The site on this Reelin domain-containing protein from Daphnia poses a mixed chemical problem. Much of it is loop, rich in glycine, proline and threonine, and it lies beside strands that carry hydrophobic side chains. A binder has to cover nonpolar surface while also satisfying polar groups that would otherwise bond to water.

The target sequence is: MFKYVCLSLSLFLLALNGNLVQGTPTGAPLIACADMTPQHGVPPQNSTSPFGTTPSSTSIAQGSTITLTLTGSGTFKGFLVIAFDNANQAAPIGVFSAVSSGQTLNCRTGPTPMNAATHIDNLDKTSVTMDWTAPAGFVGTVLIKTSFVQDVATFWVATESTLITVA

We start from a helical minibinder of 73 residues: SLSDEELLRGHMAALRNMSPERLEEAREALGDDPAVQKAARLAARYERGEKLSEEEKRDAIEGMAKVLEFFNF

The two are predicted to dock like this:
């Protein structure tokens, strides 16, 4: 009994028998930082994302702040946004702030705090804005990757923005 | 597109891998939701090897989806 996968589901059943309602939805879990994939146990859509990420400028000075806008055709409920050095996409770069209908995360895939942005509720969204600040001293090109969740089975992983030149 | 059986197994795997902290948040928010409670009972039957009807699979998927959609990631 206690040695089976049913133990995890038994814990689920025990958790659901509680009568406390205090939580609000949280955004993406930190485990999603690595591959930006919603933890729904099903594959992402193979189609072109109906949603995208538009930077307020694609030519910026190092250390400057721009606004990113998430929009598209219809609504989405969840998102995860991470910025990368296009030449070396191993770790997040820069810092997010002022996330509308959302919050920041400290992805351990990089050392910088607030290096990702995610939703804070499960409401339908047509437009989300946030600020992103390029790292001081970074010169190069930046690629913004955004995963969009329309519903539990309908999501697009790591949709790419246009490149941002940082000089 | 995924069959109901594939969707059911996928959502069960996702819930099985969910952190204890996220499960507790879901319990606090959704513990009294009848669809979620029904899905938990159906999942337990499925885990014991019982065959679910097509309607029961859809009910289980619906309740599990509510938990997963609470986080939307």
């Amino acid at each position: 009994m206690f040695k089976y996968v049913c133990l995890s589901l038994s814990l689920f059943l025990l958790a659901l028998n509680g009568n406390l309602v205090q939580g609000t939805p949280t955004g993406a879990p930190l485990i999603a930082c690595a591959d930006m994939t919603p933890q729904h146990g099903v594959p992402p859509q193979n189609s072109t994302s109906p949603f995208g990420t538009t930077p307020s400028s694609t030519s910026i000075a190092q250390g400057s702040t721009i606004t990113l806008t998430l929009t598209g055709s219809g609504t989405f409920k969840g998102f995860l946004v991470i910025a990368f050095d296009n030449a070396n996409q191993a770790a997040p770069i820069g810092v997010f702030s002022a996330v509308s209908s959302g919050q920041t995360l400290n992805c351990r895939t990089g050392p910088t705090p607030m290096n990702a942005a995610t939703h804070i509720d499960n409401l339908d969204k047509t437009s989300v804005t946030m600020d992103w600040t390029a790292p001081a001293g970074f010169v190069g090109t930046v690629l913004i990757k955004t995963s969009f969740v329309q519903d539990v089975a309908t999501f697009w992983v790591a949709t790419e923005s246009t490149l941002i030149t940082v000089a | 597109s995924l069959s109901d059986e594939e969707l059911l197994r996928g959502h069960m795997a996702a819930l099985r891998n969910m952190s204890p902290e996220r499960l507790e948040e879901a319990r606090e928010a959704l513990g009294d939701d009848p669809a979620v409670q029904k899905a938990a009972r159906l999942a337990a039957r499925y885990e014991r090897g019982e065959k679910l009807s097509e309607e029961e699979k859809r009910d289980a998927i619906e309740g599990m989806a509510k938990v997963l959609e609470f986080f939307n990631f």

Every structure and every effect on binding described here is a computational prediction, with no measurement behind it.

In the starting model, the binder's fourth helix and short tail lie against the target's P25, H40, H119 and V152. Its first helix also meets target H40, and its second runs along the target loop around T26.

The first variant combines E69N and N72D, and the pair is predicted to reduce affinity sharply. Binder E69, in the fourth helix, rests on target V152 and hydrogen-bonds to its backbone, while N72 in the tail lies against target K77 and H119. With both edits, the binder cannot be placed reliably. An aspartate near a lysine looks attractive on paper, but it does not rescue this pair, and neither edit can be blamed separately.

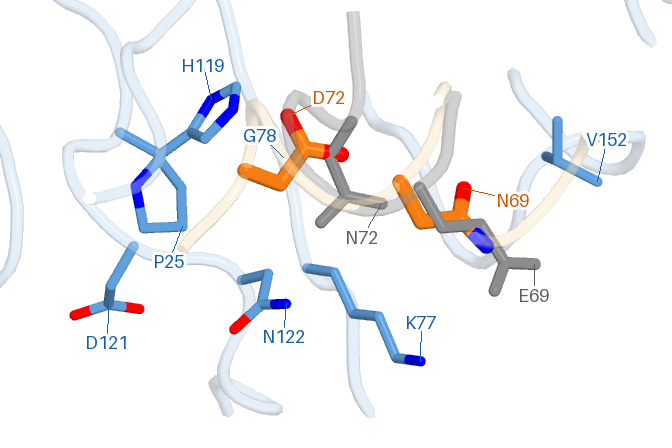
E69N and N72D are laid onto the earlier pose near target K77, H119 and V152, with old side chains gray, new ones orange and target residues blue. Dashes in these pictures mark polar contacts in a single prediction; the description keeps to bonds found in a majority of the models.

Carrying F73L, the binder is expected to attach far less firmly. Its terminal phenylalanine sits in a pocket lined by target residues including P29, M36, P38, F79, L80, H119 and V149, and its backbone hydrogen-bonds to target Q39 and H40. Leucine gives no dependable pose. It is hydrophobic too, but probably lacks the size and flat face to fill this space.

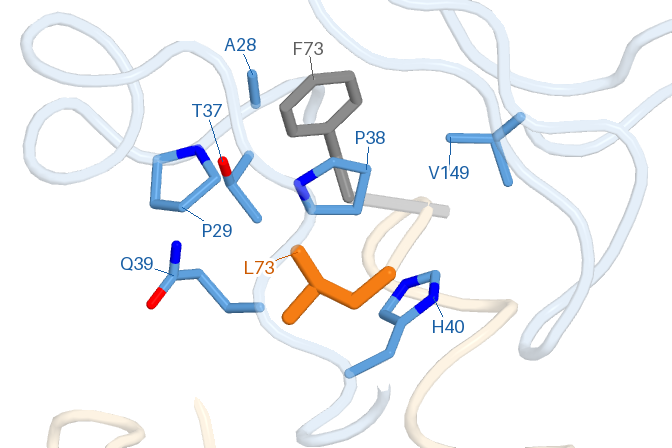
F73L is laid onto the earlier pose among target P29, P38, H40 and V149.

For F70D, the computed call is worse. Binder F70, near the end of the fourth helix, covers target T24 and P25, and with aspartate the binding mode becomes uncertain. Aromatic rings stack well on proline, whereas a carboxylate would likely shed water there for little return.

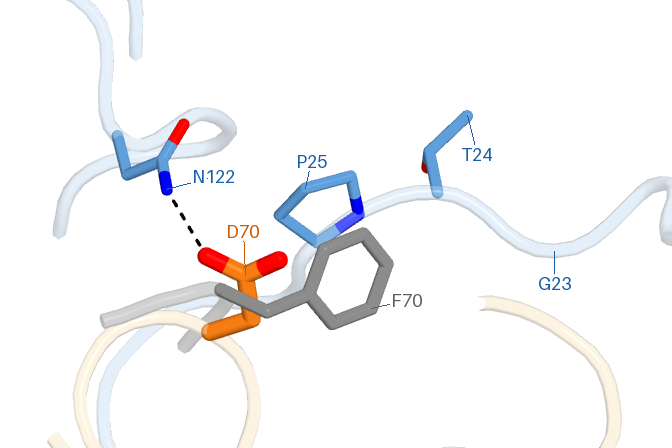
F70D is shown with target G23, T24, P25 and N122.

Together, F70D and F71S are modelled as strongly affinity-reducing, again without a trustworthy pose. The loss exceeds that of F70D alone, which suggests that serine adds a cost. Binder F71 bonds to target H119 through its backbone, as serine could in principle, so the ring may help hold that backbone in place.

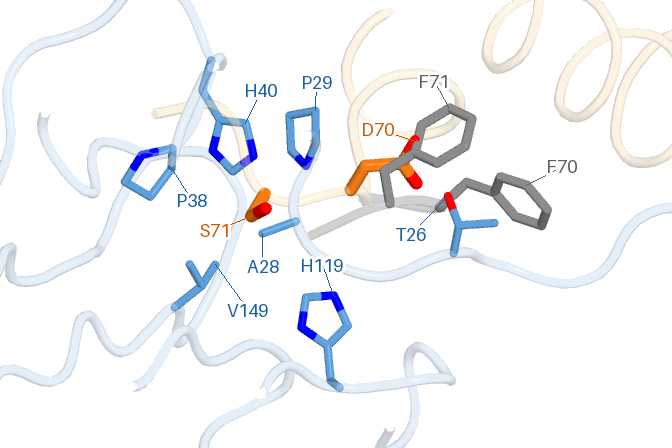
F70D and F71S are laid onto the earlier pose near target T26, P29, H40 and H119.

With D32L, the binder is predicted to hold about as firmly as before. D32, in a binder loop, only grazes target G18 and N19, and leucine similarly grazes L16 and G18. So little contact presumably leaves the hydrophobic group nothing much to bury.

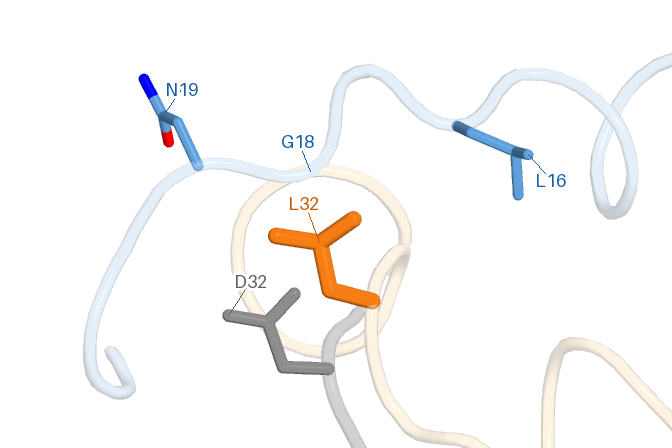
D32L is shown beside target L16, G18 and N19.

The prediction for E47A is no real difference. This glutamate in the binder's third helix brushes target V5, C6 and L9. Alanine gives up those marginal contacts, apparently at little cost.

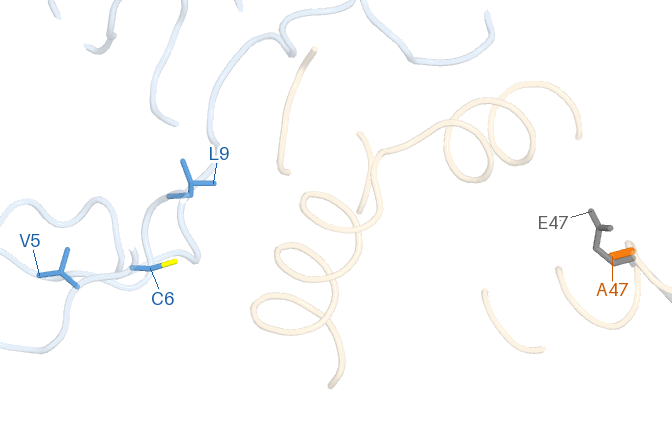
E47A is shown with target V5, C6 and L9.

F73M is computed to lower affinity greatly. The phenylalanine's seat among target P38, L80, H119 and V149 gives way to a complex with no well-defined arrangement. Methionine is more adaptable than leucine yet also fails as a substitute, so the pocket seems to need a rigid ring as well as hydrophobicity.

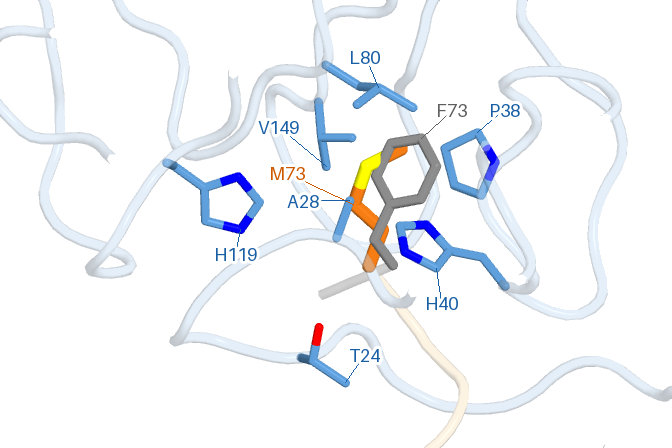
F73M is shown with target P38, H40, L80, H119 and V149.

Carrying M64Y, the binder is expected to attach more firmly. The methionine, in the fourth helix, has no persistent contact with the target, while tyrosine just reaches target L9. The ring may cover a little more nonpolar surface, but so light a touch does not really explain the gain. This becomes the best design so far, and Y64 is carried forward.

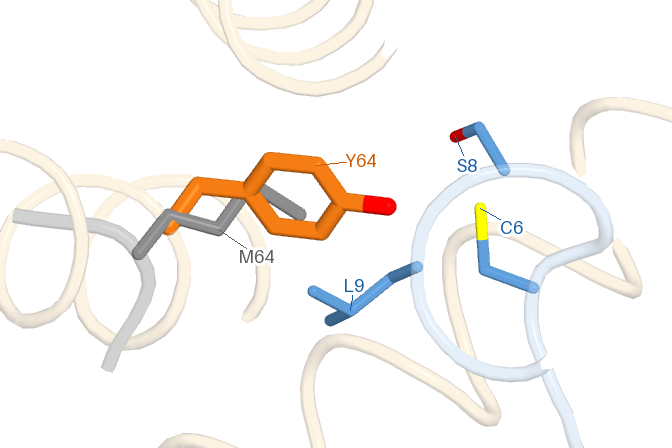
M64Y is shown near target C6, S8 and L9.

For L23R with E28K, the computed call is better. Both sit in the binder's second helix. Position 23 loses its packing against target F12, and position 28, previously out of contact, now skims target V21. The binder shifts, and its R22 loses a hydrogen bond to the backbone of target G27. These contacts do not account for the improvement, and the edits cannot be credited individually. Both join Y64 in the best design so far.

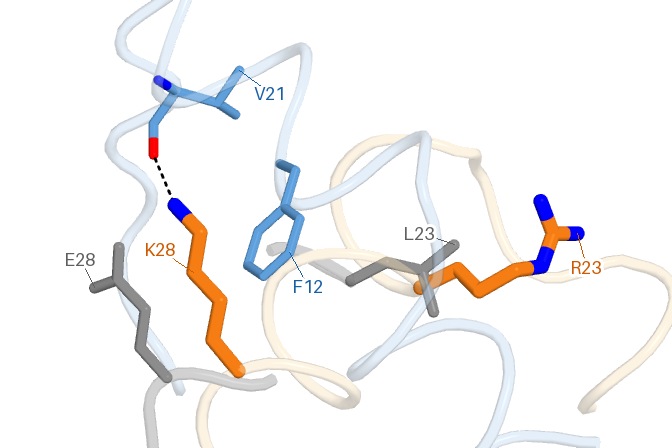
L23R and E28K are shown with target F12 and V21.

The pair F71P and F73I is predicted to weaken binding severely. In the best design so far, F71 leans on target P25 and keeps its backbone bond to H119, while F73 fills the pocket. The variant finds no convincing placement. Proline could distort the end of the helix, and branched isoleucine could fit the pocket poorly, so either or both may be responsible.

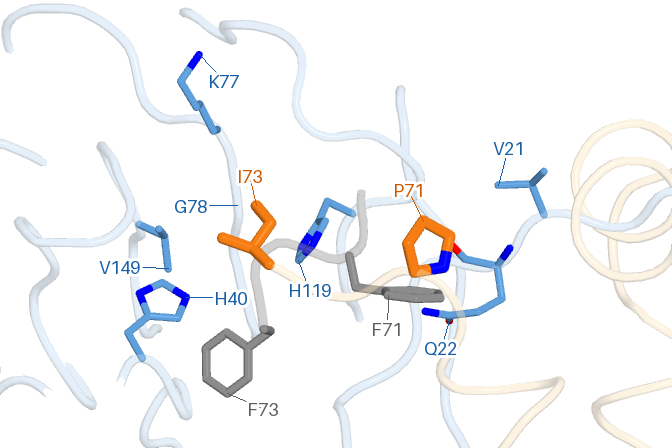
F71P and F73I are shown with target H40, K77, H119 and V149.

With F71H, the modelled binder attaches far more firmly. Histidine preserves the contact with target P25 and the backbone bond to H119. It also packs against target T26 and hydrogen-bonds to both its side chain and its backbone. A flat ring with polar nitrogens seems well matched to this proline and threonine pair. As the pose adjusts, binder R22 bonds to target T26 and regains the G27 backbone, and binder R27 settles against target L13. H71 is kept in the best design so far.

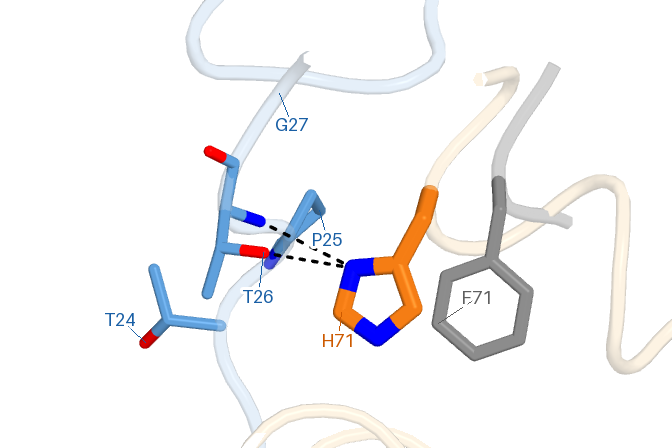
F71H is shown against target T24, P25, T26 and G27.

For K28L with F73D, the prediction is far worse. Binder K28 by now lies along target Q22 and G23, and F73 still occupies the pocket, but after the edits no pose is reliable. A charge in that largely nonpolar pocket is the likelier problem, given the other replacements of F73, although K28L is not tested alone.

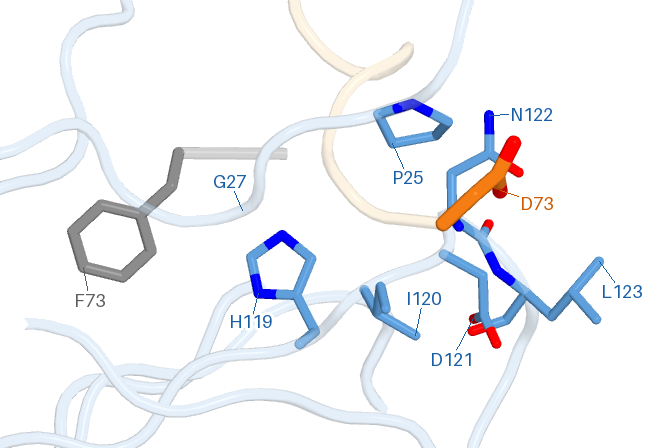
F73D is laid onto the earlier pose near target P25, G27, H119 and N122.

E25S with A40W is computed to be strongly affinity-reducing. Serine retains the bond that binder E25 makes to the backbone of target T24. In the third helix, A40 lightly touches target S10, whereas tryptophan finds no lasting partner. The binder moves, and although its N72 gains target N122, its R27, K28 and V67 lose their packing on target L13, G23 and F12, respectively. The bulky indole may force this shift, but the two effects are not separated.

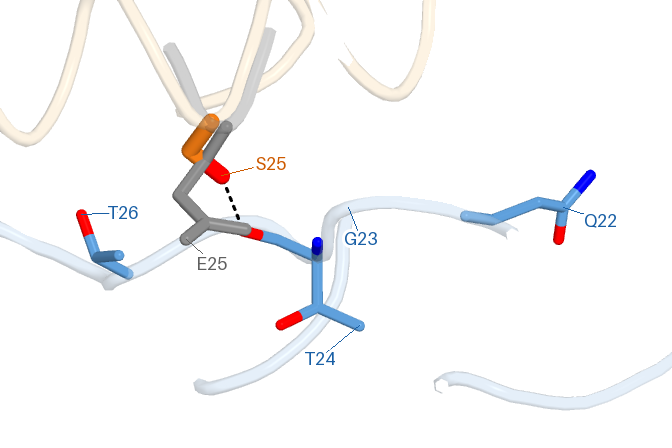
E25S is shown with target Q22, G23, T24 and T26.

Carrying F70K, the binder is expected to hold far less firmly. The phenylalanine covers target G23, T24 and P25, while lysine merely brushes T26 and N122. The pose changes, breaking the bonds from binder R22 to target T26 and from binder E25 to the target T24 backbone, and parting binder R27 from target L13. Both charges fare badly at position 70, which points to a need for nonpolar packing.

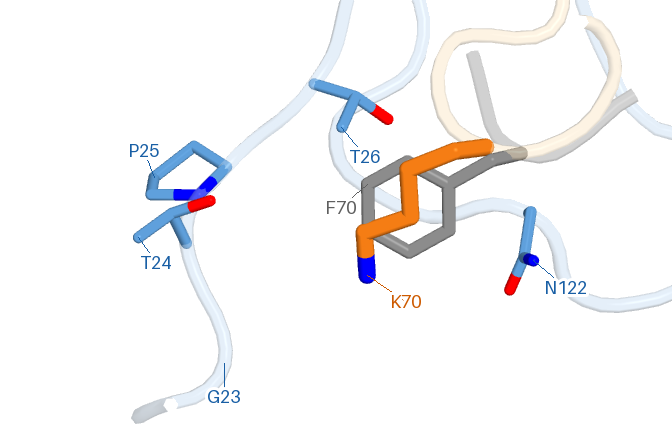
F70K is shown with target G23, T24, P25, T26 and N122.

The computed call on H71R is far worse. Histidine fits closely against target P25 and T26, and arginine leaves the binder without a credible pose. Arginine has hydrogen-bond donors to spare, so the compact ring and the placement of its nitrogens probably matter more than polarity alone.

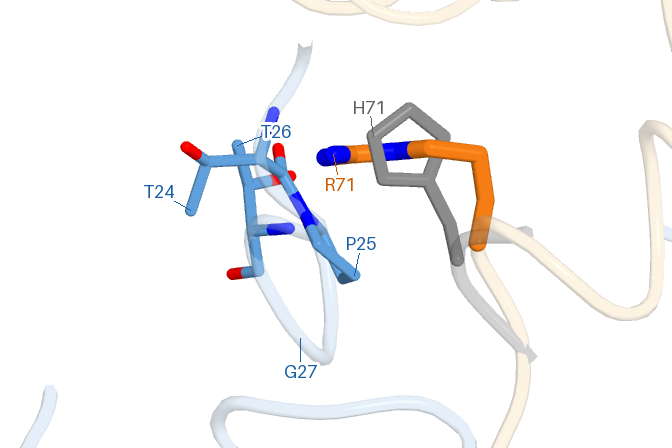
H71R is laid onto the earlier pose beside target T24, P25, T26 and G27.

E47K is predicted to be roughly neutral for affinity. Neither side chain keeps contact with the target, consistent with the tolerance for alanine here. Binder R27 and V67 slip off target L13 and F12, which suggests that those contacts are dispensable. The edit is not kept.

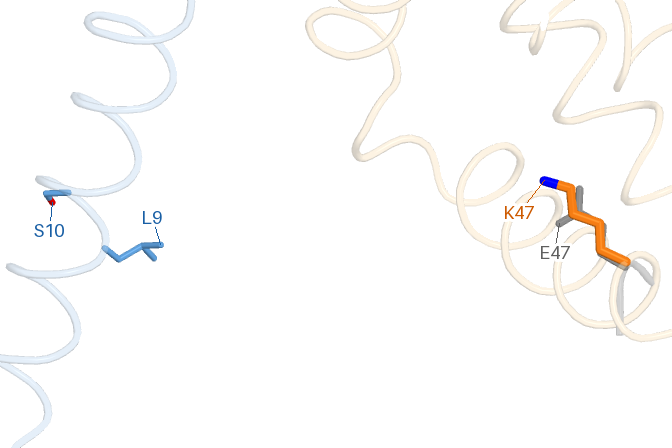
E47K is shown with target L9 and S10.

With E24D, the modelled binder attaches with about equal firmness. This second-helix position keeps its charge and engages the target in neither form. Binder V67 again leaves target F12 without evident cost, and the best design so far stands.

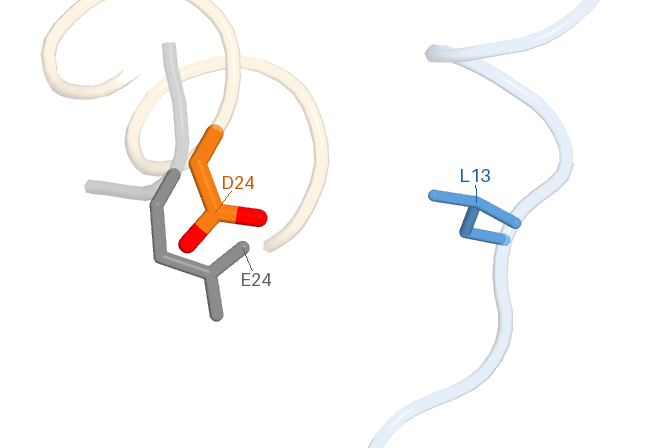
E24D is shown with target L13.

For R22E with A44E, the prediction is far worse. Binder R22 hydrogen-bonds to target T26 and the G27 backbone and lies against P29, while binder A44, in the third helix, has no stable target contact. The variant cannot be placed with any certainty. Glutamate cannot donate arginine's hydrogen bonds, which is a plausible cause, though A44E may contribute.

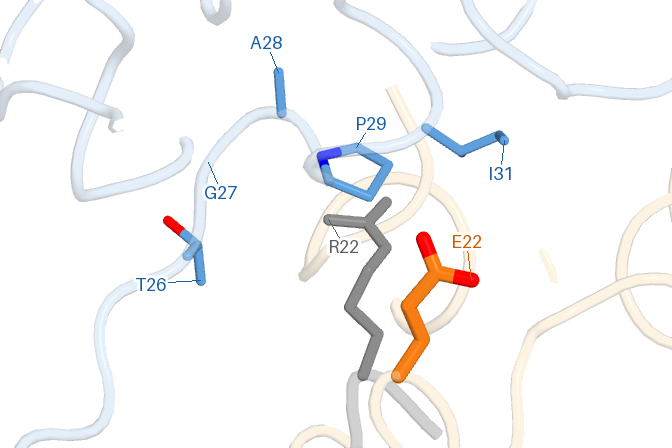
R22E is shown with target T26, G27, A28 and P29.

The best design overall carries L23R, E28K, M64Y and F71H. It is predicted to bind far better than the starting design, and its interface is modelled with confidence.

Its sequence is: SLSDEELLRGHMAALRNMSPERREEARKALGDDPAVQKAARLAARYERGEKLSEEEKRDAIEGYAKVLEFHNF

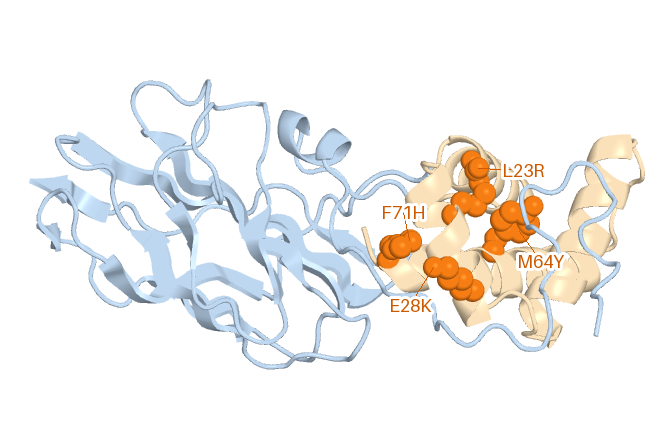
The whole final complex is shown with the target pale blue, the binder pale orange and the side chains that differ from the start as orange spheres.

The predictions favor a binder that grips this target through the end of its fourth helix and its tail. They call for phenylalanine at binder position 73 to fill the pocket around target P38, F79 and V149, and a nonpolar ring at 70 to cover target T24 and P25. At 71 they prefer histidine, which both packs against the target loop and hydrogen-bonds to T26. Tyrosine at 64 and the R23 and K28 pair are favored too, for less clear reasons. Binder R22, E69 and N72 look worth preserving for their contacts, though that evidence comes only from paired edits, while positions 24, 32 and 47 tolerate the changes tried. The changes to avoid are an aliphatic or charged replacement at 73, either charge at 70, arginine at 71 and, more tentatively, serine or proline at 71 and a bulky side chain at 40.